Side-chain substitutions in a minibinder against a plasmid stabilization system protein

The target was a plasmid stabilization system protein from Planctomycetota.

Target sequence: MAEVVYAPEADDDLESIVGYIARDKPTAAREWLLKLRETCETIATQSGVGEERKGFGIPGCSSFSVGQYVVFFRPIEGGIEVSRVIHGSRDM

Starting minibinder sequence: SLARILVRFIRGYSGAPPGKKKHAHEEALKLSEDLYKKAKKEGDKLGVAGYKDAIDYLKSNPNASDKEIAKFLDKFMEKYKIQ

In silico complex, binder last:
């Protein structure tokens, strides 16, 4: 079963981002978080194949975007680990 | 953990302007329900208990004051060891 693990720094990032968005746009915050989670779960299922295998060799990281934020992750045994979630400047 | 994120979400809406509190409350409940459903599917017993408590509180207290919400969150965080 594919697993998504959040590093402590990623947990902090997510907490800050959700809190920031939810203050003014609670629907957007909820939808963003759920899309992020869904995307991570999908990628974790696929982490053993395809273009993501460049990340297998570490030191490389992979990333994807949800809204204006970029999610950085790496493969781990059984899934992925999200390392950071950072505001993508401008239009990432 | 997703529990920390839920606490932050609920805490965030307690500071919302009066016109936005009802909407934020509804969204917090929706998030709690989604997290509960996922915890149940994954066999996460601690998550099931925590998200259920959050759902029950939010449903029972749709007009809770900011002070009441803060008190709930303090107890919730202590009970489930959330920072």
């Amino acid at each position: 079963m594919a697993e998504v693990v959040y590093a402590p720094e990623a947990d902090d990032d997510l907490e800050s981002i959700v809190g920031y968005i939810a203050r003014d746009k609670p629907t957007a915050a909820r939808e963003w978080l759920l899309k992020l989670r869904e995307t991570c779960e999908t990628i974790a299922t696929q982490s053993g194949v395809g273009e993501e295998r460049k990340g297998f060799g570490i030191p490389g990281c992979s990333s994807f975007s949800v809204g204006q934020y970029v999610v950085f992750f790496r493969p781990i045994e059984g899934g992925i680990e999200v390392s950071r979630v950072i505001h993508g400047s401008r239009d990432m | 953990s997703l529990a920390r994120i839920l606490v932050r979400f609920i805490r965030g809406y307690s500071g919302a302007p009066p016109g936005k509190k009802k909407h934020a409350h509804e969204e917090a409940l929706k998030l709690s329900e989604d997290l509960y459903k996922k915890a149940k599917k994954e066999g996460d017993k601690l998550g099931v208990a925590g998200y259920k408590d959050a759902i029950d509180y939010l449903k029972s207290n749709p007009n809770a004051s900011d002070k009441e919400i803060a008190k709930f969150l303090d107890k919730f965080m202590e009970k489930y060891k959330i920072q």

Every structure and binding outcome described here came from computational prediction, and none was measured.

The first design carried Ile5Val, in the binder's first helix. The modeled complex suggested that this greatly tightened binding relative to the starting sequence. Valine lay against target Leu14, Val18 and Leu33, just as isoleucine had, so the contacts alone did not explain the gain. The smaller side chain may have fitted this hydrophobic patch more comfortably. The variant became the working design.

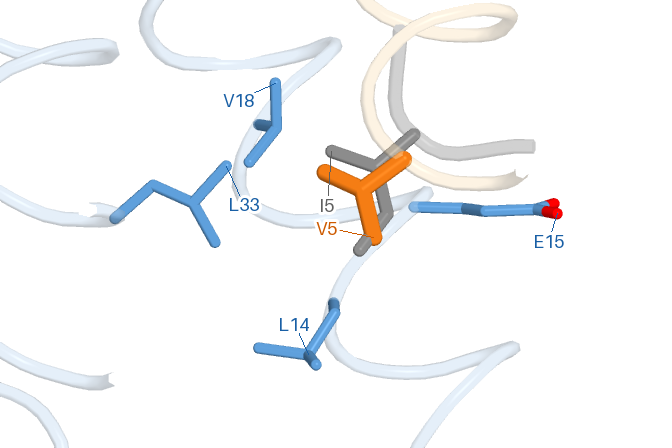
Ile5Val beside target Leu14, Glu15, Val18 and Leu33, with the old side chain in gray, the new one in orange and target residues in blue. Here and below, any dashes link polar atoms that lie close in one sampled model; some don't hold up in repeat predictions, and the text doesn't count them.

When Gly12Lys/Leu31Glu was introduced, predicted binding weakened sharply. Gly12, in the first helix, had made no steady contact, while Leu31, in the second, had rested against target Arg30, Leu33 and Leu34. The variant could not be placed reliably on the target. A carboxylate among those leucines would plausibly be costly, but the lysine could also have contributed. Neither substitution was kept.

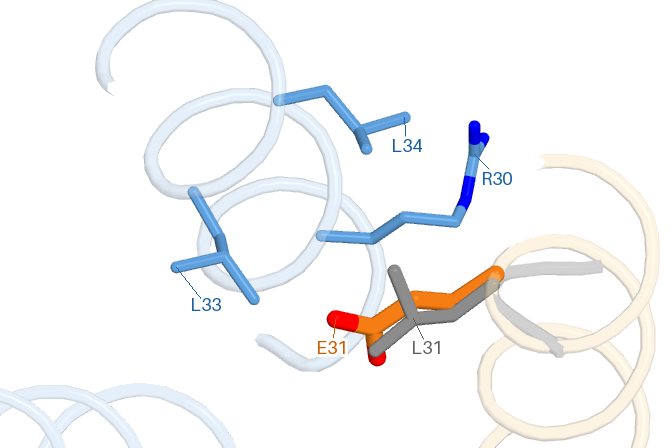
Leu31Glu near target Arg30, Leu33 and Leu34, with the variant laid onto the earlier design's pose.

Following Lys38Asn/Ser60Lys, the binder was expected to hold the target more tightly. In the second helix, Asn38 still touched target Arg37 but gave up the lysine's salt bridge to target Glu41, and binder Arg4 lost a bridge to target Asp11. Position 60, in the third helix, made no steady contact in either form. Removing a positive charge beside Arg37 may have helped, although the pair did not separate the two effects. Both substitutions entered the working design.

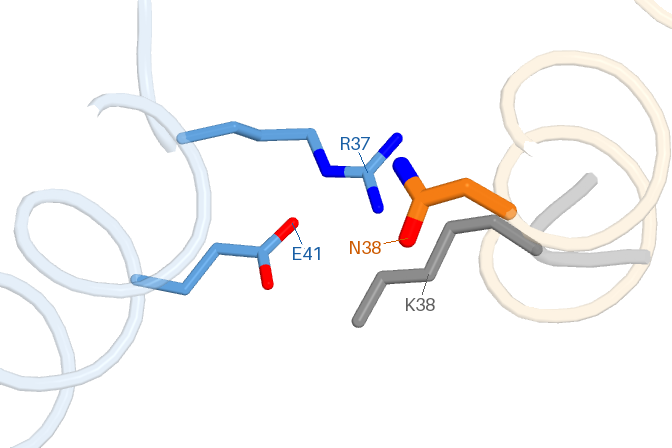
Lys38Asn with target Arg37 and Glu41.

Against the working design, the Glu27Leu variant lost heavily on predicted affinity. From the second helix, Glu27 had lain against target Pro26 and Thr27, hydrogen-bonded to that threonine and formed a salt bridge with target Arg30. With leucine, no dependable binding arrangement emerged. A hydrocarbon side chain can supply neither polar interaction, which probably accounted for the loss, and glutamate stayed.

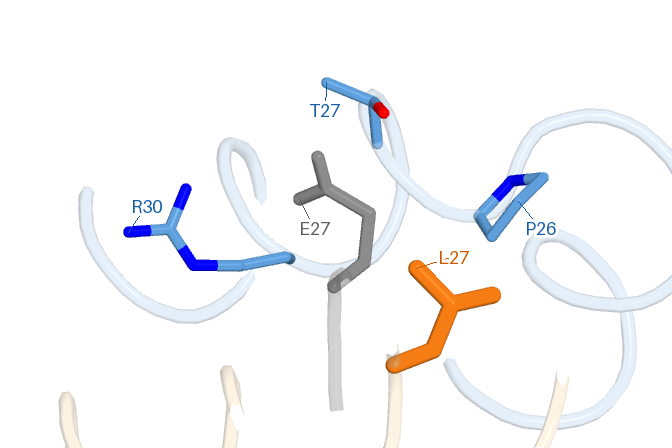
Glu27Leu with target Pro26, Thr27 and Arg30.

For His23Thr/Asp34Trp, both in the second helix, the modeled complex suggested much looser binding. Thr23 kept the histidine's contact with target Pro26 but not its hydrogen bond to Thr27. Trp34 touched target Leu34, as aspartate had, and also reached Arg37. That arginine gained a salt bridge to binder Glu42 but parted from binder Leu2 and Asn38, while binder Leu31 lost touch with target Leu34. Either the missing hydrogen bond or crowding by the indole could have been responsible, and the pair was set aside.

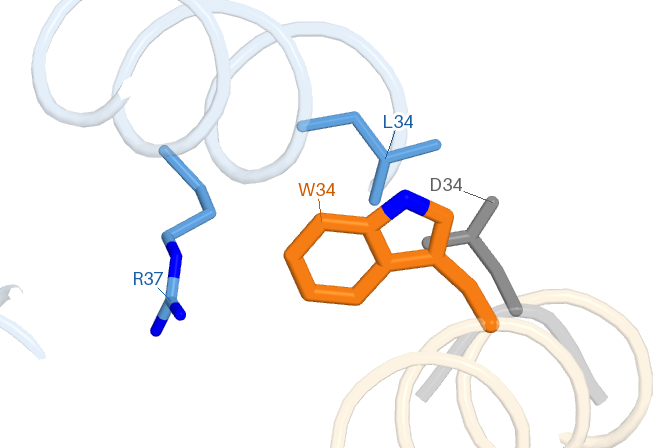
Asp34Trp with target Leu34 and Arg37.

With Phe9Tyr introduced into the first helix, binding was predicted to weaken. Phenylalanine had nestled among target Val18, Ala22, Pro26, Ala29 and Arg30. Tyrosine retained most of these neighbors and added a hydrogen bond to the backbone of Pro26, but lost Ala29. In such a largely nonpolar site, the new bond may not have repaid the cost of stripping water from the hydroxyl and making room for it. Phenylalanine was retained.

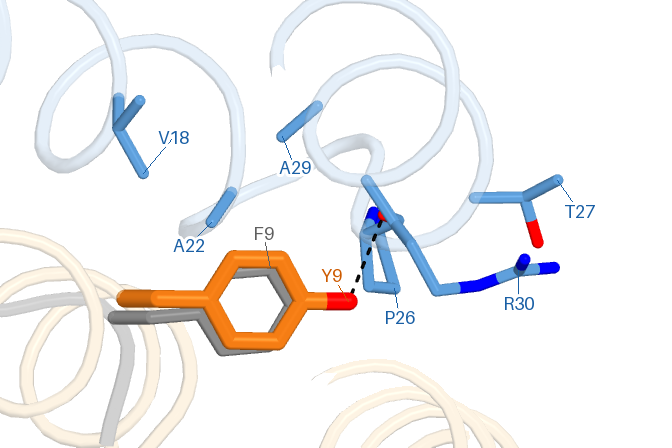
Phe9Tyr among target Val18, Ala22, Pro26, Thr27, Ala29 and Arg30.

After Leu31Glu/Asn38Lys, the binder was computed to bind less tightly. It adopted a different pose, in which Glu31 had none of the leucine's contacts with target Arg30, Leu33 and Leu34, and position 38 no longer met Arg37. Both designs containing Glu31 had thus disturbed the pose, consistent with a need for a hydrophobic residue there. Each had a second change, however, here the return of the original lysine. The working design stood.

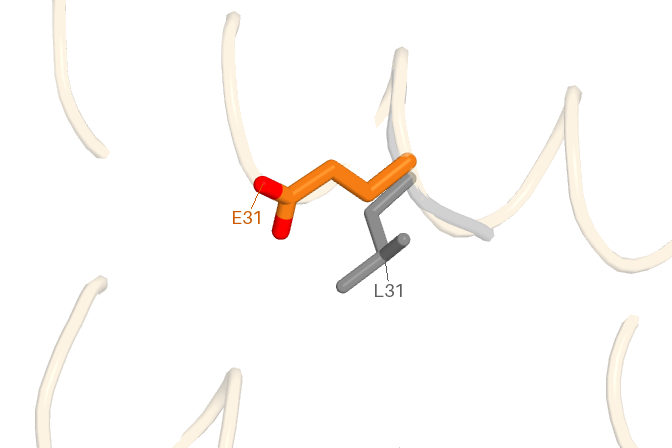
Leu31Glu with the old binder laid onto the new pose and no target residue near enough to be drawn.

The Gly12Glu variant beat the working design on predicted affinity. Where glycine had offered no side chain, glutamate extended from the first helix across target Gly19, Ala22 and Arg23 and formed a salt bridge with the arginine. Binder Leu2 also gained contact with target Leu33, while binder Ala24 left target Pro26. Binder Arg8 now lay close to Arg23, so the carboxylate may have both enlarged the interface and eased repulsion between the two positive groups. Glu12 was carried forward.

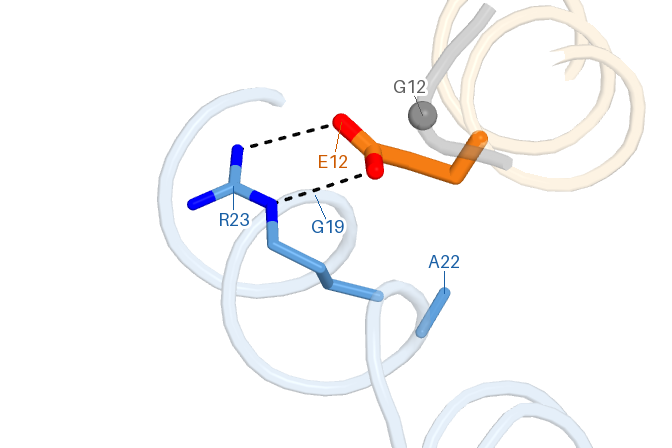
Gly12Glu with target Gly19, Ala22 and Arg23.

Modeling of Asp34Tyr/Lys41Thr indicated looser binding than in the updated working design. Both second-helix positions had formed salt bridges, Asp34 with target Arg37 and Lys41 with target Glu41. Tyrosine lay against target Leu34 and Arg37 without pairing charges, and threonine merely grazed target Met1. Binder Glu42 picked up a bridge to Arg37, but binder Leu2, Leu31 and Asn38 each lost some packing. The original ion pairs seemed worth more than their replacements, though their shares could not be separated. Neither substitution was adopted.

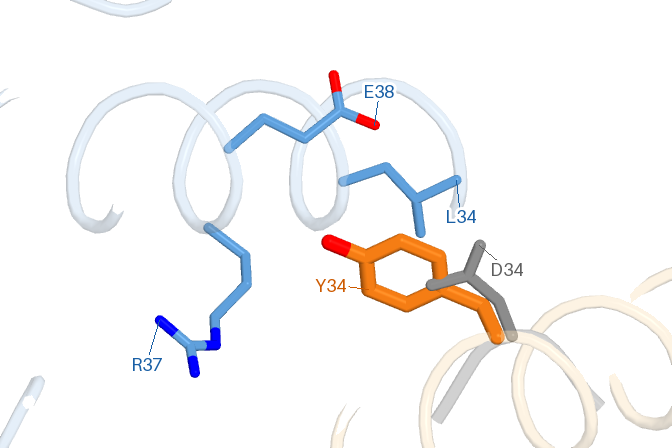
Asp34Tyr with target Leu34, Arg37 and Glu38.

When Asp34Leu was introduced alone, computed binding fell steeply. The new leucine still touched target Leu34, but the salt bridge to Arg37 was gone. Farther away, binder Leu2 and Val5 lost contact with target Leu33, and binder Arg8 lost its bridge to target Glu15. Together with the tryptophan and tyrosine designs, this suggested that a small acidic residue suited the position better than hydrophobic bulk, despite the neighboring target leucine. Aspartate remained.

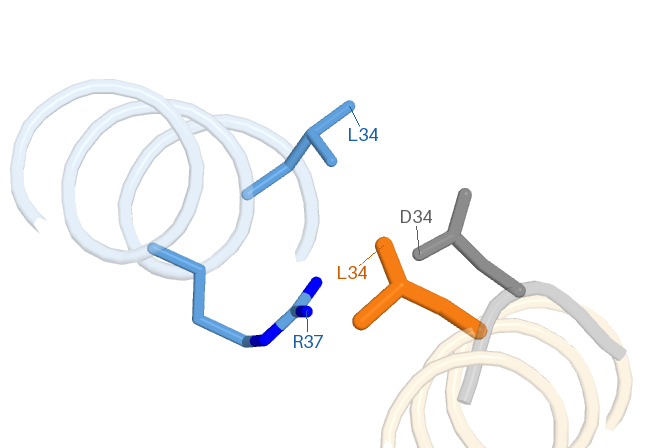
Asp34Leu with target Leu34 and Arg37.

Following Glu12Lys/Glu42Asp, the binder was expected to bind far less tightly. Lys12 stayed against target Gly19 and Ala22 but lost both the packing and the salt bridge with Arg23. In the second helix, Asp42 remained near the like charge of target Glu41, much as glutamate had. The charge reversal at position 12 looked the likelier cause, although this pair alone could not establish it. Both substitutions were dropped.

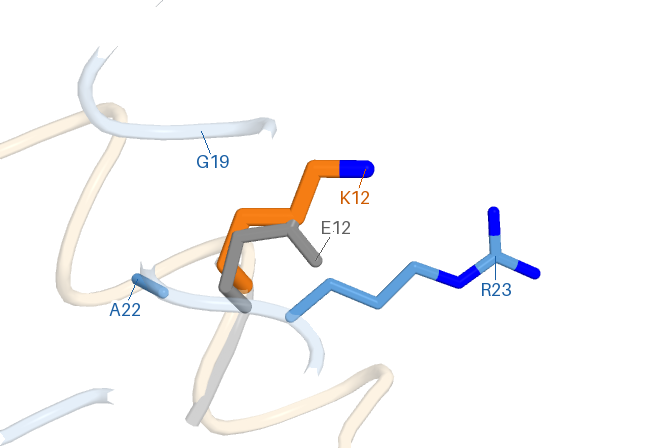
Glu12Lys with target Gly19, Ala22 and Arg23.

Compared with the working design, the Leu31Phe variant lost by a wide margin on modeled affinity. The ring kept contact with target Arg30 and Leu33 but not Leu34. Nearby, binder Asp34 switched its salt bridge from target Arg37 to Arg30, and binder Asn38 lost a hydrogen bond to target Glu41. Hydrophobicity was apparently not enough here, as the larger, flatter side chain seemed to unsettle its polar neighbors along the helix. Leucine was kept.

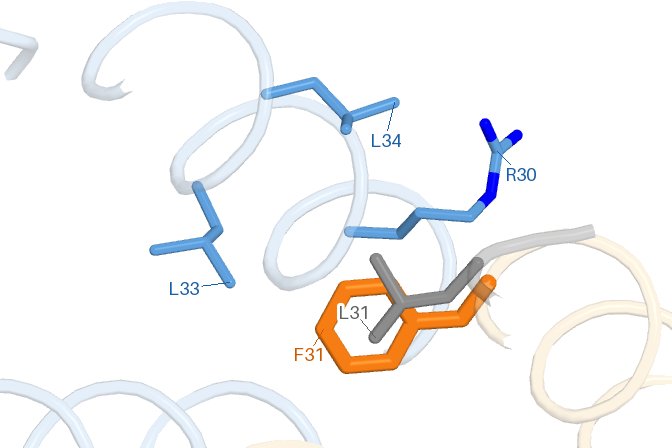
Leu31Phe with target Arg30, Leu33 and Leu34.

The modeled complex for Glu12Lys on its own pointed to much looser binding. Of the glutamate's packing contacts, lysine kept only target Gly19, and it put a positive charge beside Arg23 where there had been a salt bridge. The reversal was therefore sufficient for a large predicted loss without any change at position 42. The advantage of glutamate over both glycine and lysine fitted a preference for complementary charge, and Glu12 stayed.

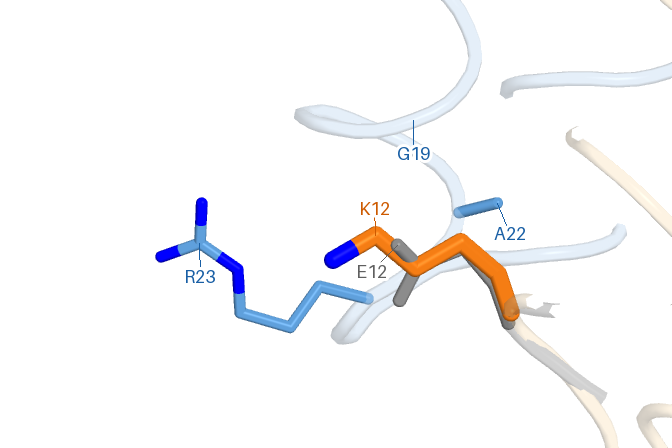
Glu12Lys as a single substitution, beside target Gly19, Ala22 and Arg23.

Once Arg4Met was introduced into the first helix, predicted binding weakened. Arginine had lain against target Asp11 and formed salt bridges with Asp12 and Glu15, whereas methionine only brushed Glu15. Binder Leu2 and Leu31 also lost their respective contacts with target Leu33 and Leu34. A long, flexible side chain without a positive charge appeared to offer little to this acidic cluster, and the substitution was not retained.

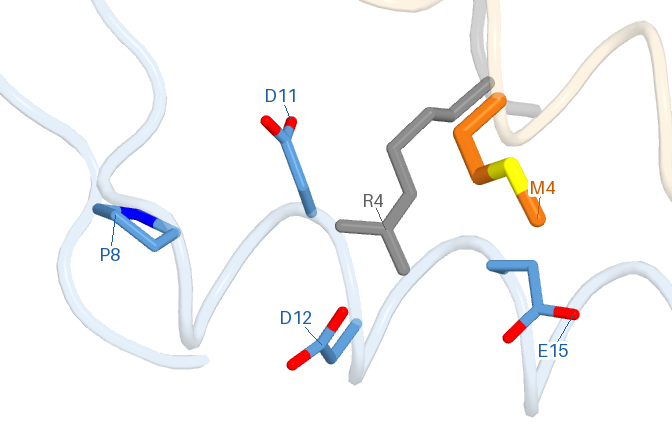
Arg4Met with target Pro8, Asp11, Asp12 and Glu15.

After Leu35Gln, in the second helix, the binder was predicted to hold the target much less tightly. Leucine had only skimmed target Arg37 and glutamine made no steady contact, so direct interactions explained little. Other losses lay along the first helix, where binder Arg4 left target Asp11 and binder Glu12 left target Ala22. Leu35 may have helped set the binder's helices in position, a role for which a polar amide would be less suited. The working design was unchanged.

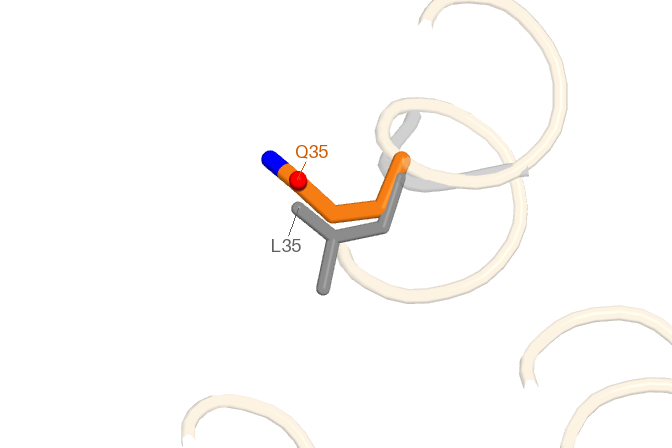
Leu35Gln with the old binder laid onto the new pose and no target residue within drawing range.

Against the working design, the Val5Leu variant fell far behind on predicted affinity. Leucine still met target Leu14 and Leu33 but exchanged Val18 for Glu15, and binder Leu2 lost its contact with Leu33. Isoleucine and leucine, each one carbon larger than valine, had both fared much worse than it, which suggested that space at this hydrophobic patch was limited. Valine remained.

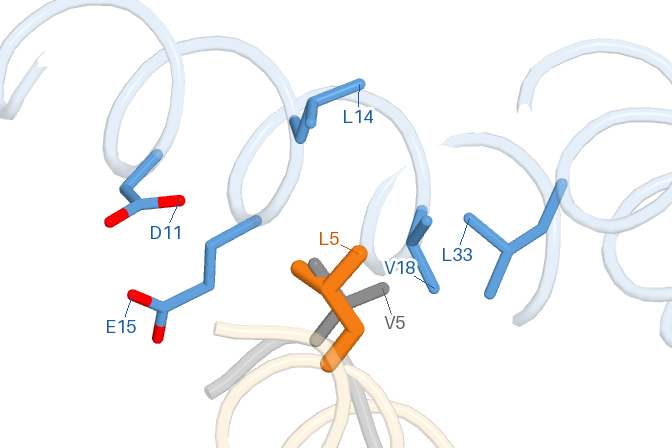
Val5Leu among target Asp11, Leu14, Glu15, Val18 and Leu33.

For Phe9Val, the modeled complex suggested looser binding. The aromatic ring had spanned target Val18, Ala22, Pro26, Ala29 and Arg30, while valine scarcely reached Val18. Binder Glu12 also lost contact with Ala22. Taken with the tyrosine result, this implied that the site preferred a side chain both large enough to fill it and nonpolar at its tip. Phe9 was kept.

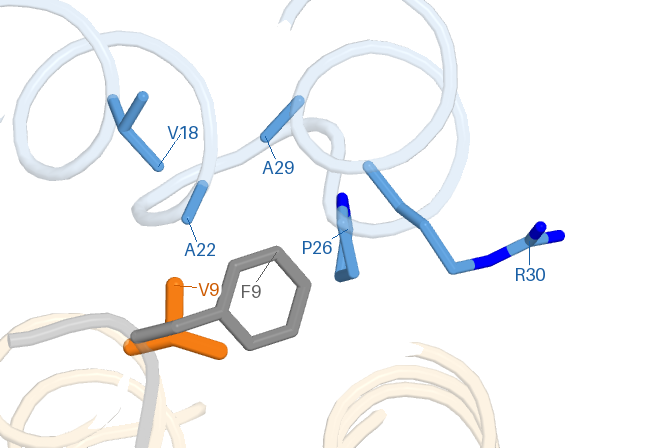
Phe9Val among target Val18, Ala22, Pro26, Ala29 and Arg30.

The best design of the series was Ile5Val/Gly12Glu/Lys38Asn/Ser60Lys. It had a confidently modeled interface and was predicted to bind far more tightly than the starting minibinder.

Final sequence: SLARVLVRFIREYSGAPPGKKKHAHEEALKLSEDLYKNAKKEGDKLGVAGYKDAIDYLKKNPNASDKEIAKFLDKFMEKYKIQ

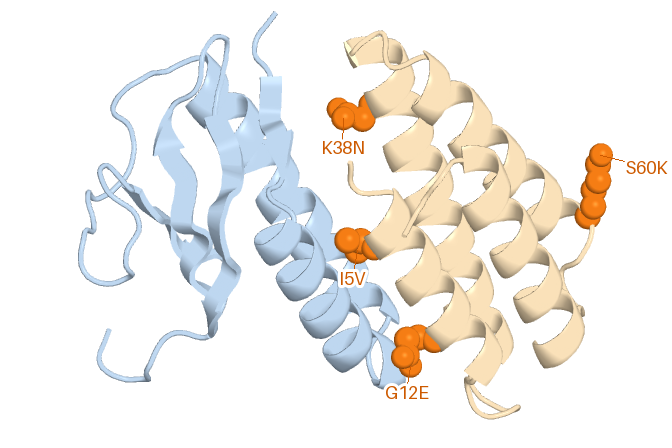
The whole final complex, with the target in pale blue, the binder in pale orange and the side chains that differ from the start as orange spheres.

Overall, the predictions favored a closely fitted hydrophobic center presented by the binder's first two helices. This meant a small valine at position 5 against target Leu14, Val18 and Leu33, a phenylalanine at position 9 reaching from Val18 to Pro26 and Ala29, and a leucine at position 31 beside Leu33 and Leu34. Leucine was also preferred to glutamine at position 35, perhaps as structural support.

Around that center they favored complementary charges: binder Arg4 for target Asp12 and Glu15, and binder Glu12, Glu27 and Asp34 for target Arg23, Arg30 and Arg37, respectively. Support for binder His23, Asn38, Lys41 and Lys60 came only from paired substitutions and was less certain. The predictions argued against enlarging position 5 or 31, shrinking Phe9 or adding a hydroxyl to it, placing a positive charge at position 12 or, more tentatively, a negative one at 31, and trading the salt bridges at positions 4, 27 and 34 for hydrophobic side chains.